Nanobody variants against a cytochrome c domain-containing protein

The target is a cytochrome c domain-containing protein from Bacteroidota: MKKPLIITVSLVLGLLTGACYNDTFPDESLIPLPENVSYAQEIQPIWNQSCVSCHQGNQVPDLRASNSFNVLTGDGWVIPGNADGSILFRSLIGDGVSLMPPGNPLTTAKINLVKQWINEGALNN

The starting binder is a nanobody, numbered sequentially rather than by an antibody scheme: QLQLVESGGGLVQAGGSMRLSCAASRNIESYEVGWHRQAPGKQRELVAKILLRIKNYADSVKGRFTISRDNTKNTVYLQMNSLKVEDTAVYYCAARLYSDDETYWGQGTQVTVSS

Folding the sequences together gives this model.
Amino acid sequence: MKKPLIITVSLVLGLLTGACYNDTFPDESLIPLPENVSYAQEIQPIWNQSCVSCHQGNQVPDLRASNSFNVLTGDGWVIPGNADGSILFRSLIGDGVSLMPPGNPLTTAKINLVKQWINEGALNN
Amino acid sequence: QLQLVESGGGLVQAGGSMRLSCAASRNIESYEVGWHRQAPGKQRELVAKILLRIKNYADSVKGRFTISRDNTKNTVYLQMNSLKVEDTAVYYCAARLYSDDETYWGQGTQVTVSS
């Protein structure tokens, strides 16, 4: 005869150990900032994955690879050396402008790549 | 919650110049700010708009009107040169956070160009 009580007790015990799932998430402020960020290899792929579906010439800024660097630097979306003052970065964190992408922020790692690319001078590298 | 106050309108002779000001109640650096106008019996139309370094003008005012912004004063200007009688309208300032659908409007300022 199978022992269904043992299975039931195991399930209840699993629920009672929910305290193991109450650990705080890691503090993302401790994640090291990236260095020597490449626009072509690290930033443009972010646009391609997460932004171009809407930002392809009909909505500013145009983030397609053929135009993104010139638009971001030429139209004033970035201030080289000053990510915190740049509307591009501020929109990725929702700072005084609507969050982009809408309702679904980029990962901290991707946001930090954009931040550091701008702080390193917003180079076409 | 953003408030816009237009000023600088009035009566001007054709061929003259006038500068409109739109003073904002807060920093507008991240806003698309524009001037619209409504002549009697006509629909409101965009005249000029500015977002960052991007400026756009209606064809009817290109080369005569210039939009500019002073972020230290939270103010947007419309310099209107070579004014024509057909420029007579109520001019409205409008602002929209660049990524948002909500538009804030001023109360308008009358511009009258006499022949």
């Amino acid at each position: 005869m199978k022992k269904p009580l043992i299975i039931t007790v195991s399930l209840v015990l699993g629920l009672l150990t929910g305290a193991c799932y109450n650990d705080t998430f890691p503090d993302e402020s401790l994640i090291p900032l990236p260095e020597n960020v490449s626009y072509a290899q690290e930033i443009q792929p972010i646009w391609n994955q997460s932004c171009v579906s809407c930002h392809q010439g009909n909505q500013v800024p145009d983030l397609r690879a053929s135009n993104s660097f010139n638009v971001l630097t030429g139209d004033g979306w970035v201030i080289p050396g000053n990510a915190d003052g740049s509307i591009l970065f501020r929109s990725l964190i929702g700072d005084g402008v609507s969050l982009m992408p809408p309702g679904n922020p980029l990962t901290t790692a991707k946001i930090n790549l954009v931040k550091q690319w701008i702080n390193e001078g917003a180079l076409n590298n | 919650q953003l408030q816009l106050v237009e000023s600088g309108g009035g009566l001007v002779q054709a061929g003259g110049s006038m500068r409109l000001s739109c003073a904002a109640s807060r920093n507008i650096e991240s806003y698309e700010v524009g001037w619209h106008r409504q002549a009697p019996g006509k629909q409101r139309e965009l005249v000029a708009k500015i977002l960052l370094r991007i400026k756009n003008y209606a064809d009817s005012v290109k080369g005569r009107f210039t939009i500019s912004r002073d972020n230290t004063k939270n103010t947007v200007y419309l310099q209107m040169n070579s004014l024509k009688v057909e420029d007579t309208a109520v001019y409205y300032c409008a602002a929209r956070l660049y990524s948002d659908d909500e538009t804030y409007w001023g109360q308008g300022t009358q511009v009258t160009v006499s022949s």

All structures and binding outcomes here are computed predictions, not measurements.

1. What is the binding consequence of the R53Y, I54R variant? Prediction: Reduced binding. In the starting design, these CDR2 residues both lie against target Asp75, and binder Arg53 hydrogen-bonds to the backbones of target Thr73 and Asp75. The variant cannot be placed reliably on the target. Disturbing this hold on a target helix is a plausible cause, though neither mutation can be singled out. The starting design remains the running best.

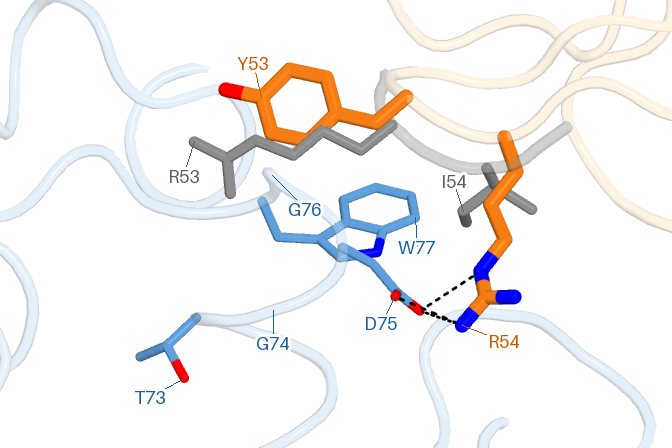
R53Y and I54R beside target Thr73, Asp75 and Trp77, with old side chains in gray, new ones in orange and target residues in blue. In every panel, a dashed line is a polar contact in that particular model; the text counts only contacts that most of the models share.

2. Imagine a binder that differs from the running best only by I54Y and L97W. How does its affinity compare? Prediction: Lower affinity. Binder Ile54 rests against target Asp75, and binder Leu97, in CDR3, against target Val97. Both mutations swap an aliphatic side chain for a larger aromatic one, which may crowd either site. The new contacts are uncertain, and neither mutation is kept.

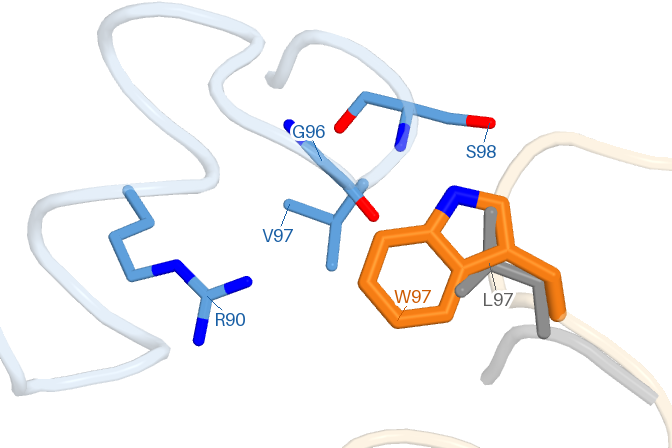
L97W laid onto the earlier design's pose, near target Arg90, Gly96, Val97 and Ser98.

3. Which better describes the S99L variant: a stronger binder than the running best, or a weaker one? Prediction: Neither; it binds about equally. Binder Ser99, in CDR3, hydrogen-bonds to both the backbone and side chain of target Ser98. Leucine has no hydroxyl, so the tie suggests that these bonds add little, although the variant has no dependable pose to confirm this. Serine stays.

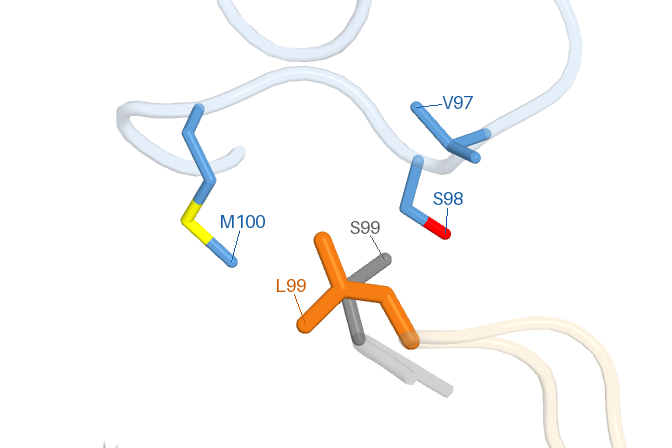
S99L with target Val97, Ser98 and Met100.

4. Does L51I let the binder engage the target more strongly? Prediction: No, less strongly. Binder Leu51, in CDR2, sits against target Trp77. Isoleucine is just as large and similarly hydrophobic, but it branches closer to the backbone and may fit the ring less well. That is an inference, since the variant's placement is unresolved. Leucine is retained.

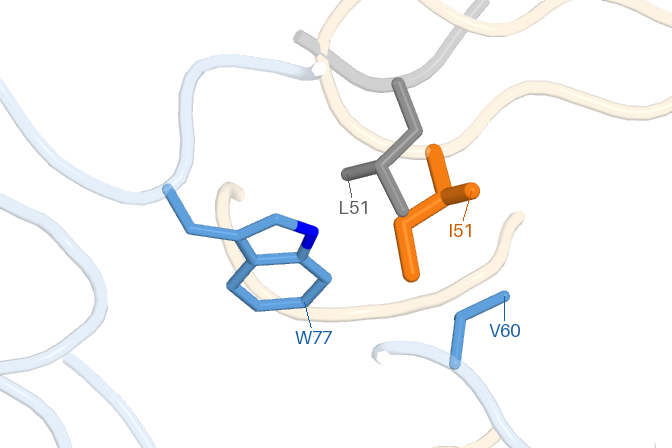
L51I with target Val60 and Trp77.

5. What is the binding outcome of I54N? Prediction: Impaired binding. Binder Ile54 contacts target Asp75 without a hydrogen bond. Asparagine could in principle donate one, but no trustworthy structure emerges to show it. Together with the paired arginine and tyrosine mutations, this suggests that the position prefers a compact nonpolar side chain, and isoleucine stays.

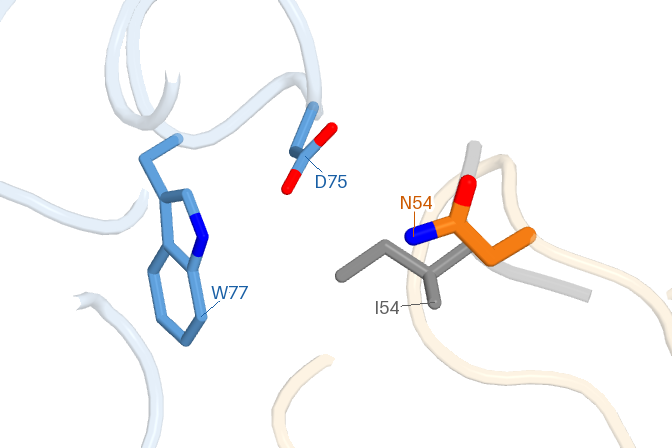
I54N with target Asp75 and Trp77.

6. Briefly, what does S30E do to binding? Prediction: Impairs it. Binder Ser30, in CDR1, hydrogen-bonds to target Arg90. Glutamate might seem a natural salt-bridge partner, but the variant settles into no clear binding mode. One possible reason is that a charge sits poorly beside the nonpolar target residues Ile87 and Val97. The mutation is dropped.

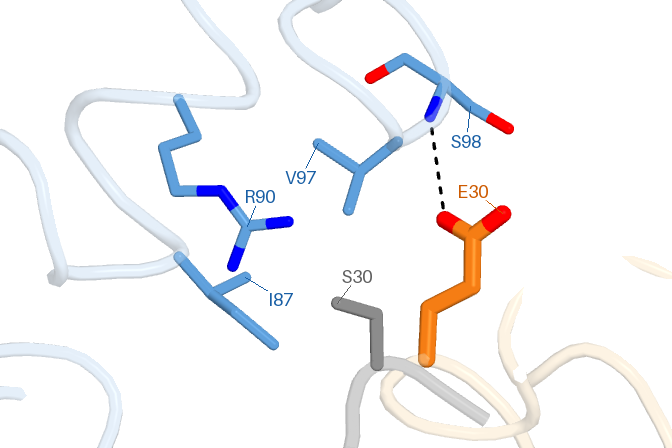
S30E with target Ile87, Arg90 and Val97.

7. What consequence does E29F have for binding? Prediction: Essentially unaltered binding. Binder Glu29, also in CDR1, only grazes target Ile87, and where the phenylalanine would lie is uncertain. Indifference to such a large change in chemistry suggests a position at the rim of the interface. The running best keeps glutamate.

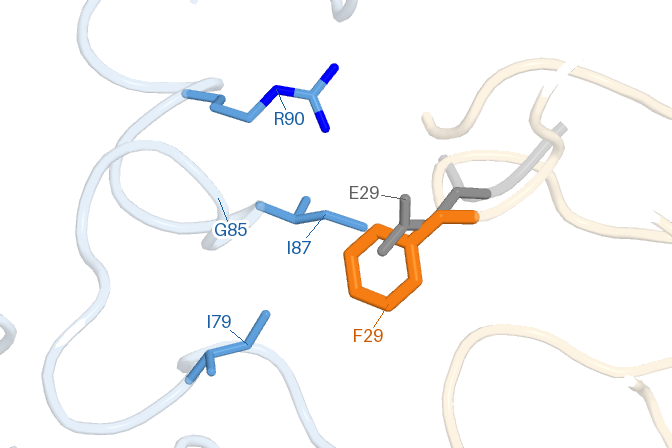
E29F with target Ile79, Gly85, Ile87 and Arg90.

8. Suppose the running best takes on Y98H and D100Y. How does its affinity compare? Prediction: Lower affinity than before. In CDR3, binder Tyr98 leans on target Trp77 and Ile87, while binder Asp100 just brushes target Ser98. The smaller, more polar histidine may cover the hydrophobic pair less well, or the new tyrosine may be too bulky. The two effects cannot be separated, and the variant's contacts are unknown. Both mutations are set aside.

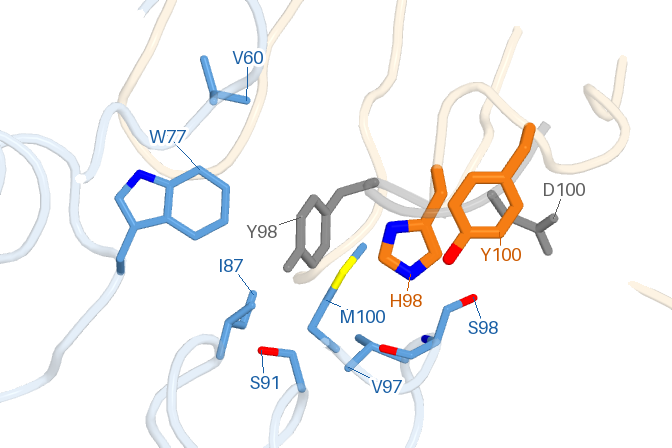
Y98H and D100Y laid onto the earlier design's pose, near target Trp77, Ile87, Ser98 and Met100.

9. Is the Y98V variant a stronger binder than the running best, or a weaker one? Prediction: A weaker one. Here binder Tyr98 changes alone, giving up the ring that meets target Trp77 and Ile87. The variant's pose is unreliable, but valine is probably too short to span those residues. Hydrophobic character alone appears insufficient, and tyrosine is retained.

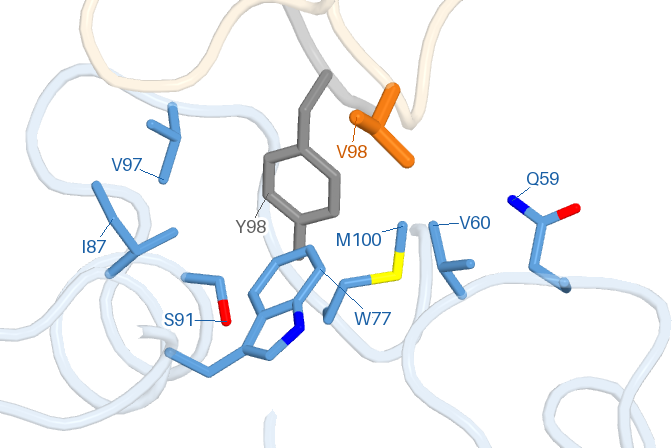
Y98V with target Val60, Trp77, Ile87, Ser91 and Met100.

10. Does L52H let the binder hold the target more strongly? Prediction: No, less strongly. Binder Leu52 reaches the same target pair, Trp77 and Ile87, from CDR2. Histidine brings polar nitrogens and a flat shape to this nonpolar patch, which may explain the loss, though its own contacts cannot be assigned. Leucine stays.

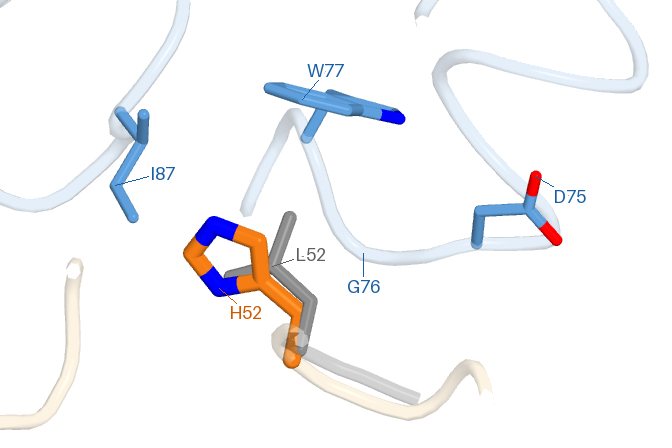
L52H laid onto the earlier design's pose, near target Asp75, Trp77 and Ile87.

11. How does binding fare with D100L? Prediction: Impaired binding. Binder Asp100 makes only a glancing contact with target Ser98, and the leucine variant has no well-defined pose, so the contacts do not explain the result. A bulky hydrophobic group may simply suit this part of the loop poorly. The starting design is still the running best.

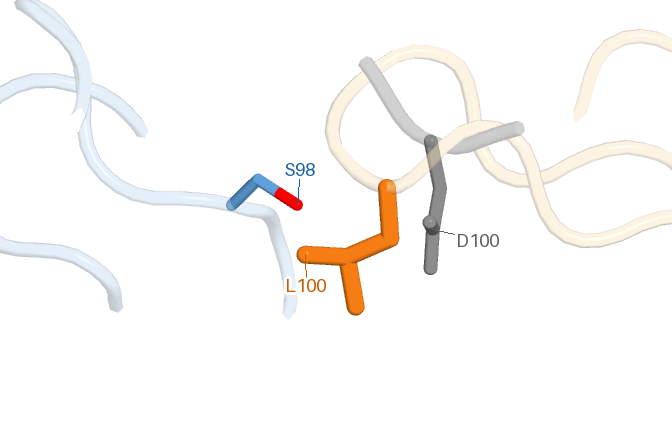
D100L laid onto the earlier design's pose, near target Ser98.

12. In brief, how does D100S affect binding? Prediction: Improves it. Binder Ser100 skims target Ser98 just as the aspartate does, and the modelled changes lie elsewhere. Binder Ile54 gains contact with target Val60 and Trp77, while binder Ser99 loses its hydrogen bonds to target Ser98. Leucine also removes the charge yet fares worse, so the likely benefit is a small, neutral, polar residue that lets the binder settle differently. D100S is carried forward into the new running best.

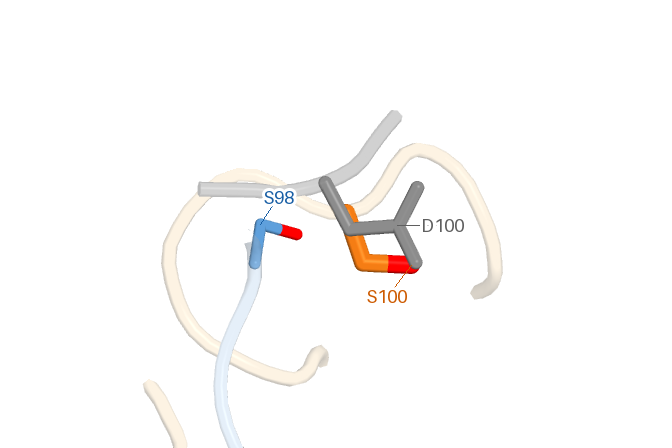
D100S with target Ser98.

13. What is the binding consequence of the S30F variant? Prediction: Greatly enhanced binding. Binder Ser30 offers a hydrogen bond to target Arg90, whereas Phe30 nestles against target Ile87, Arg90 and Val97. An arginine's hydrocarbon stem and flat guanidinium group can both support an aromatic ring. Given the loss with glutamate, this site appears to reward covering nonpolar surface more than pairing with the charge. S30F joins D100S in the running best.

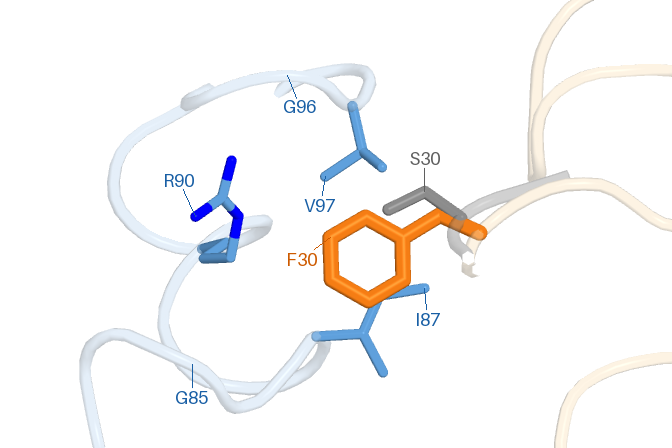
S30F with target Ile87, Arg90 and Val97.

14. Imagine the running best with only Y98W and S99G added. How does its affinity compare? Prediction: Higher affinity. In the running best, binder Tyr98 touches target Trp77 and Ile87 and hydrogen-bonds to the backbone of target Val60. Trp98 preserves all of this, and its larger ring system also reaches target Ser91 and Met100. Binder Ser99 has only faint contact with target Ser98 and Met100, while Gly99 hydrogen-bonds through its backbone to target Ser98. Broader packing, a more flexible backbone or both could account for the gain. Both mutations are carried forward.

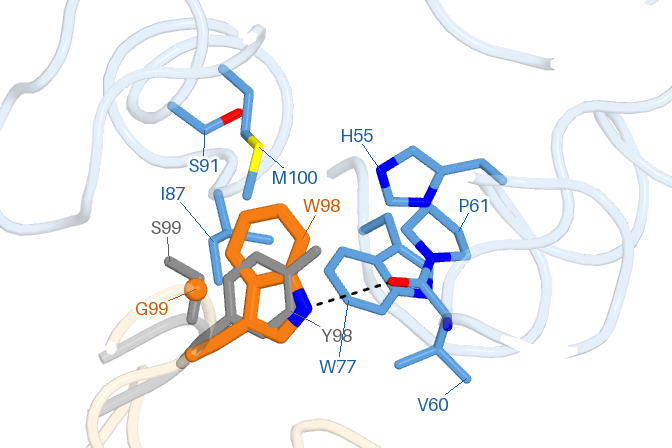
Y98W and S99G with target Val60, Trp77, Ile87, Ser91 and Met100.

15. Is the G99S, S100D variant stronger or weaker than the running best? Prediction: A weaker binder. Both positions return to their starting residues. The backbone hydrogen bond from binder Gly99 to target Ser98 gives way to light contact between the serine and target Ser98 and Met100. Binder residue 100 stays at the fringe of target Ser98 either way. The loss agrees with the earlier benefit of D100S, so it does not establish a separate role for glycine. The running best is unchanged.

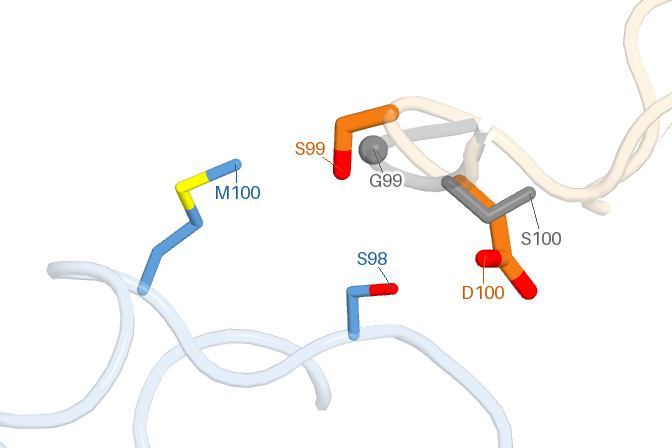
G99S and S100D with target Ser98 and Met100.

16. Do E32D and W98F let the binder engage the target more strongly? Prediction: No, less strongly. Binder residue 32, in CDR1, has no consistent target contact as glutamate or aspartate. Binder Phe98 still meets target Trp77 and Ile87, but it lacks tryptophan's hydrogen bond to the target Val60 backbone and no longer reaches target Ser91 or Met100. The smaller ring, which has no hydrogen-bond donor, is the likelier cause, although an indirect effect of E32D is not excluded. Neither mutation is kept.

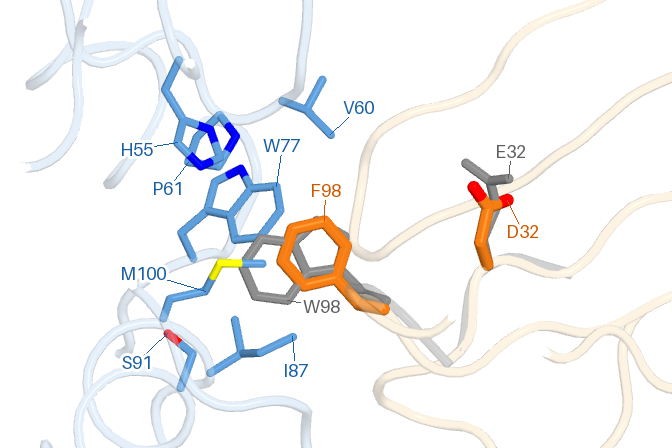
W98F and E32D, shown with target Val60, Trp77, Ile87, Ser91 and Met100.

The best design overall is variant 14, which carries S30F, Y98W, S99G and D100S. It is predicted to bind far better than the start, and its interface is modelled with moderate confidence.

Its sequence is: QLQLVESGGGLVQAGGSMRLSCAASRNIEFYEVGWHRQAPGKQRELVAKILLRIKNYADSVKGRFTISRDNTKNTVYLQMNSLKVEDTAVYYCAARLWGSDETYWGQGTQVTVSS

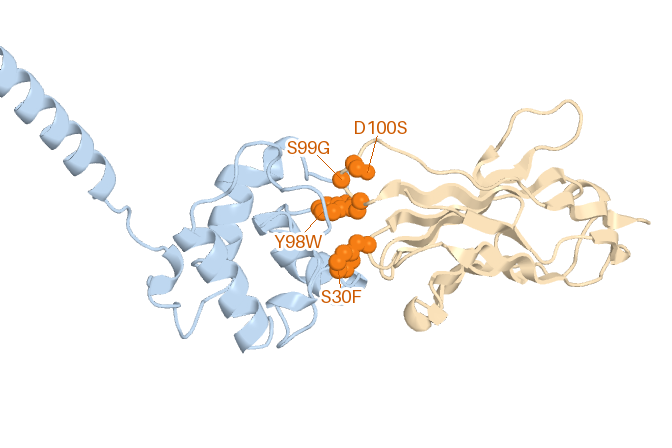
The whole final complex, with the target in pale blue, the binder in pale orange and the side chains that differ from the start as orange spheres.

The predictions favor a binder that covers target Trp77 and Ile87 with well-fitting hydrophobic side chains. At binder position 30 they favor phenylalanine, lying against target Ile87, Arg90 and Val97. At position 98 they point to a large aromatic residue that can also donate a hydrogen bond to the target Val60 backbone, with tryptophan doing best when paired with Gly99. A small neutral serine suits position 100, and binder Leu97 supplies contact with target Val97.

In CDR2, the favored design keeps Leu51 and Leu52 against target Trp77, and Ile54 against target Asp75 and Trp77. Binder Arg53 hydrogen-bonds along the target backbone from Thr73 to Asp75.

The predictions argue against a negative charge at binder position 30, isoleucine at 51, polar replacements at 52 or 54, a short side chain at 98, and leucine or aspartate at 100. Tyrosine at 53 or 54 and tryptophan at 97 also look unfavorable, though they appear only in paired mutations. Adding hydrophobic bulk at 29 or 99 brings no predicted gain.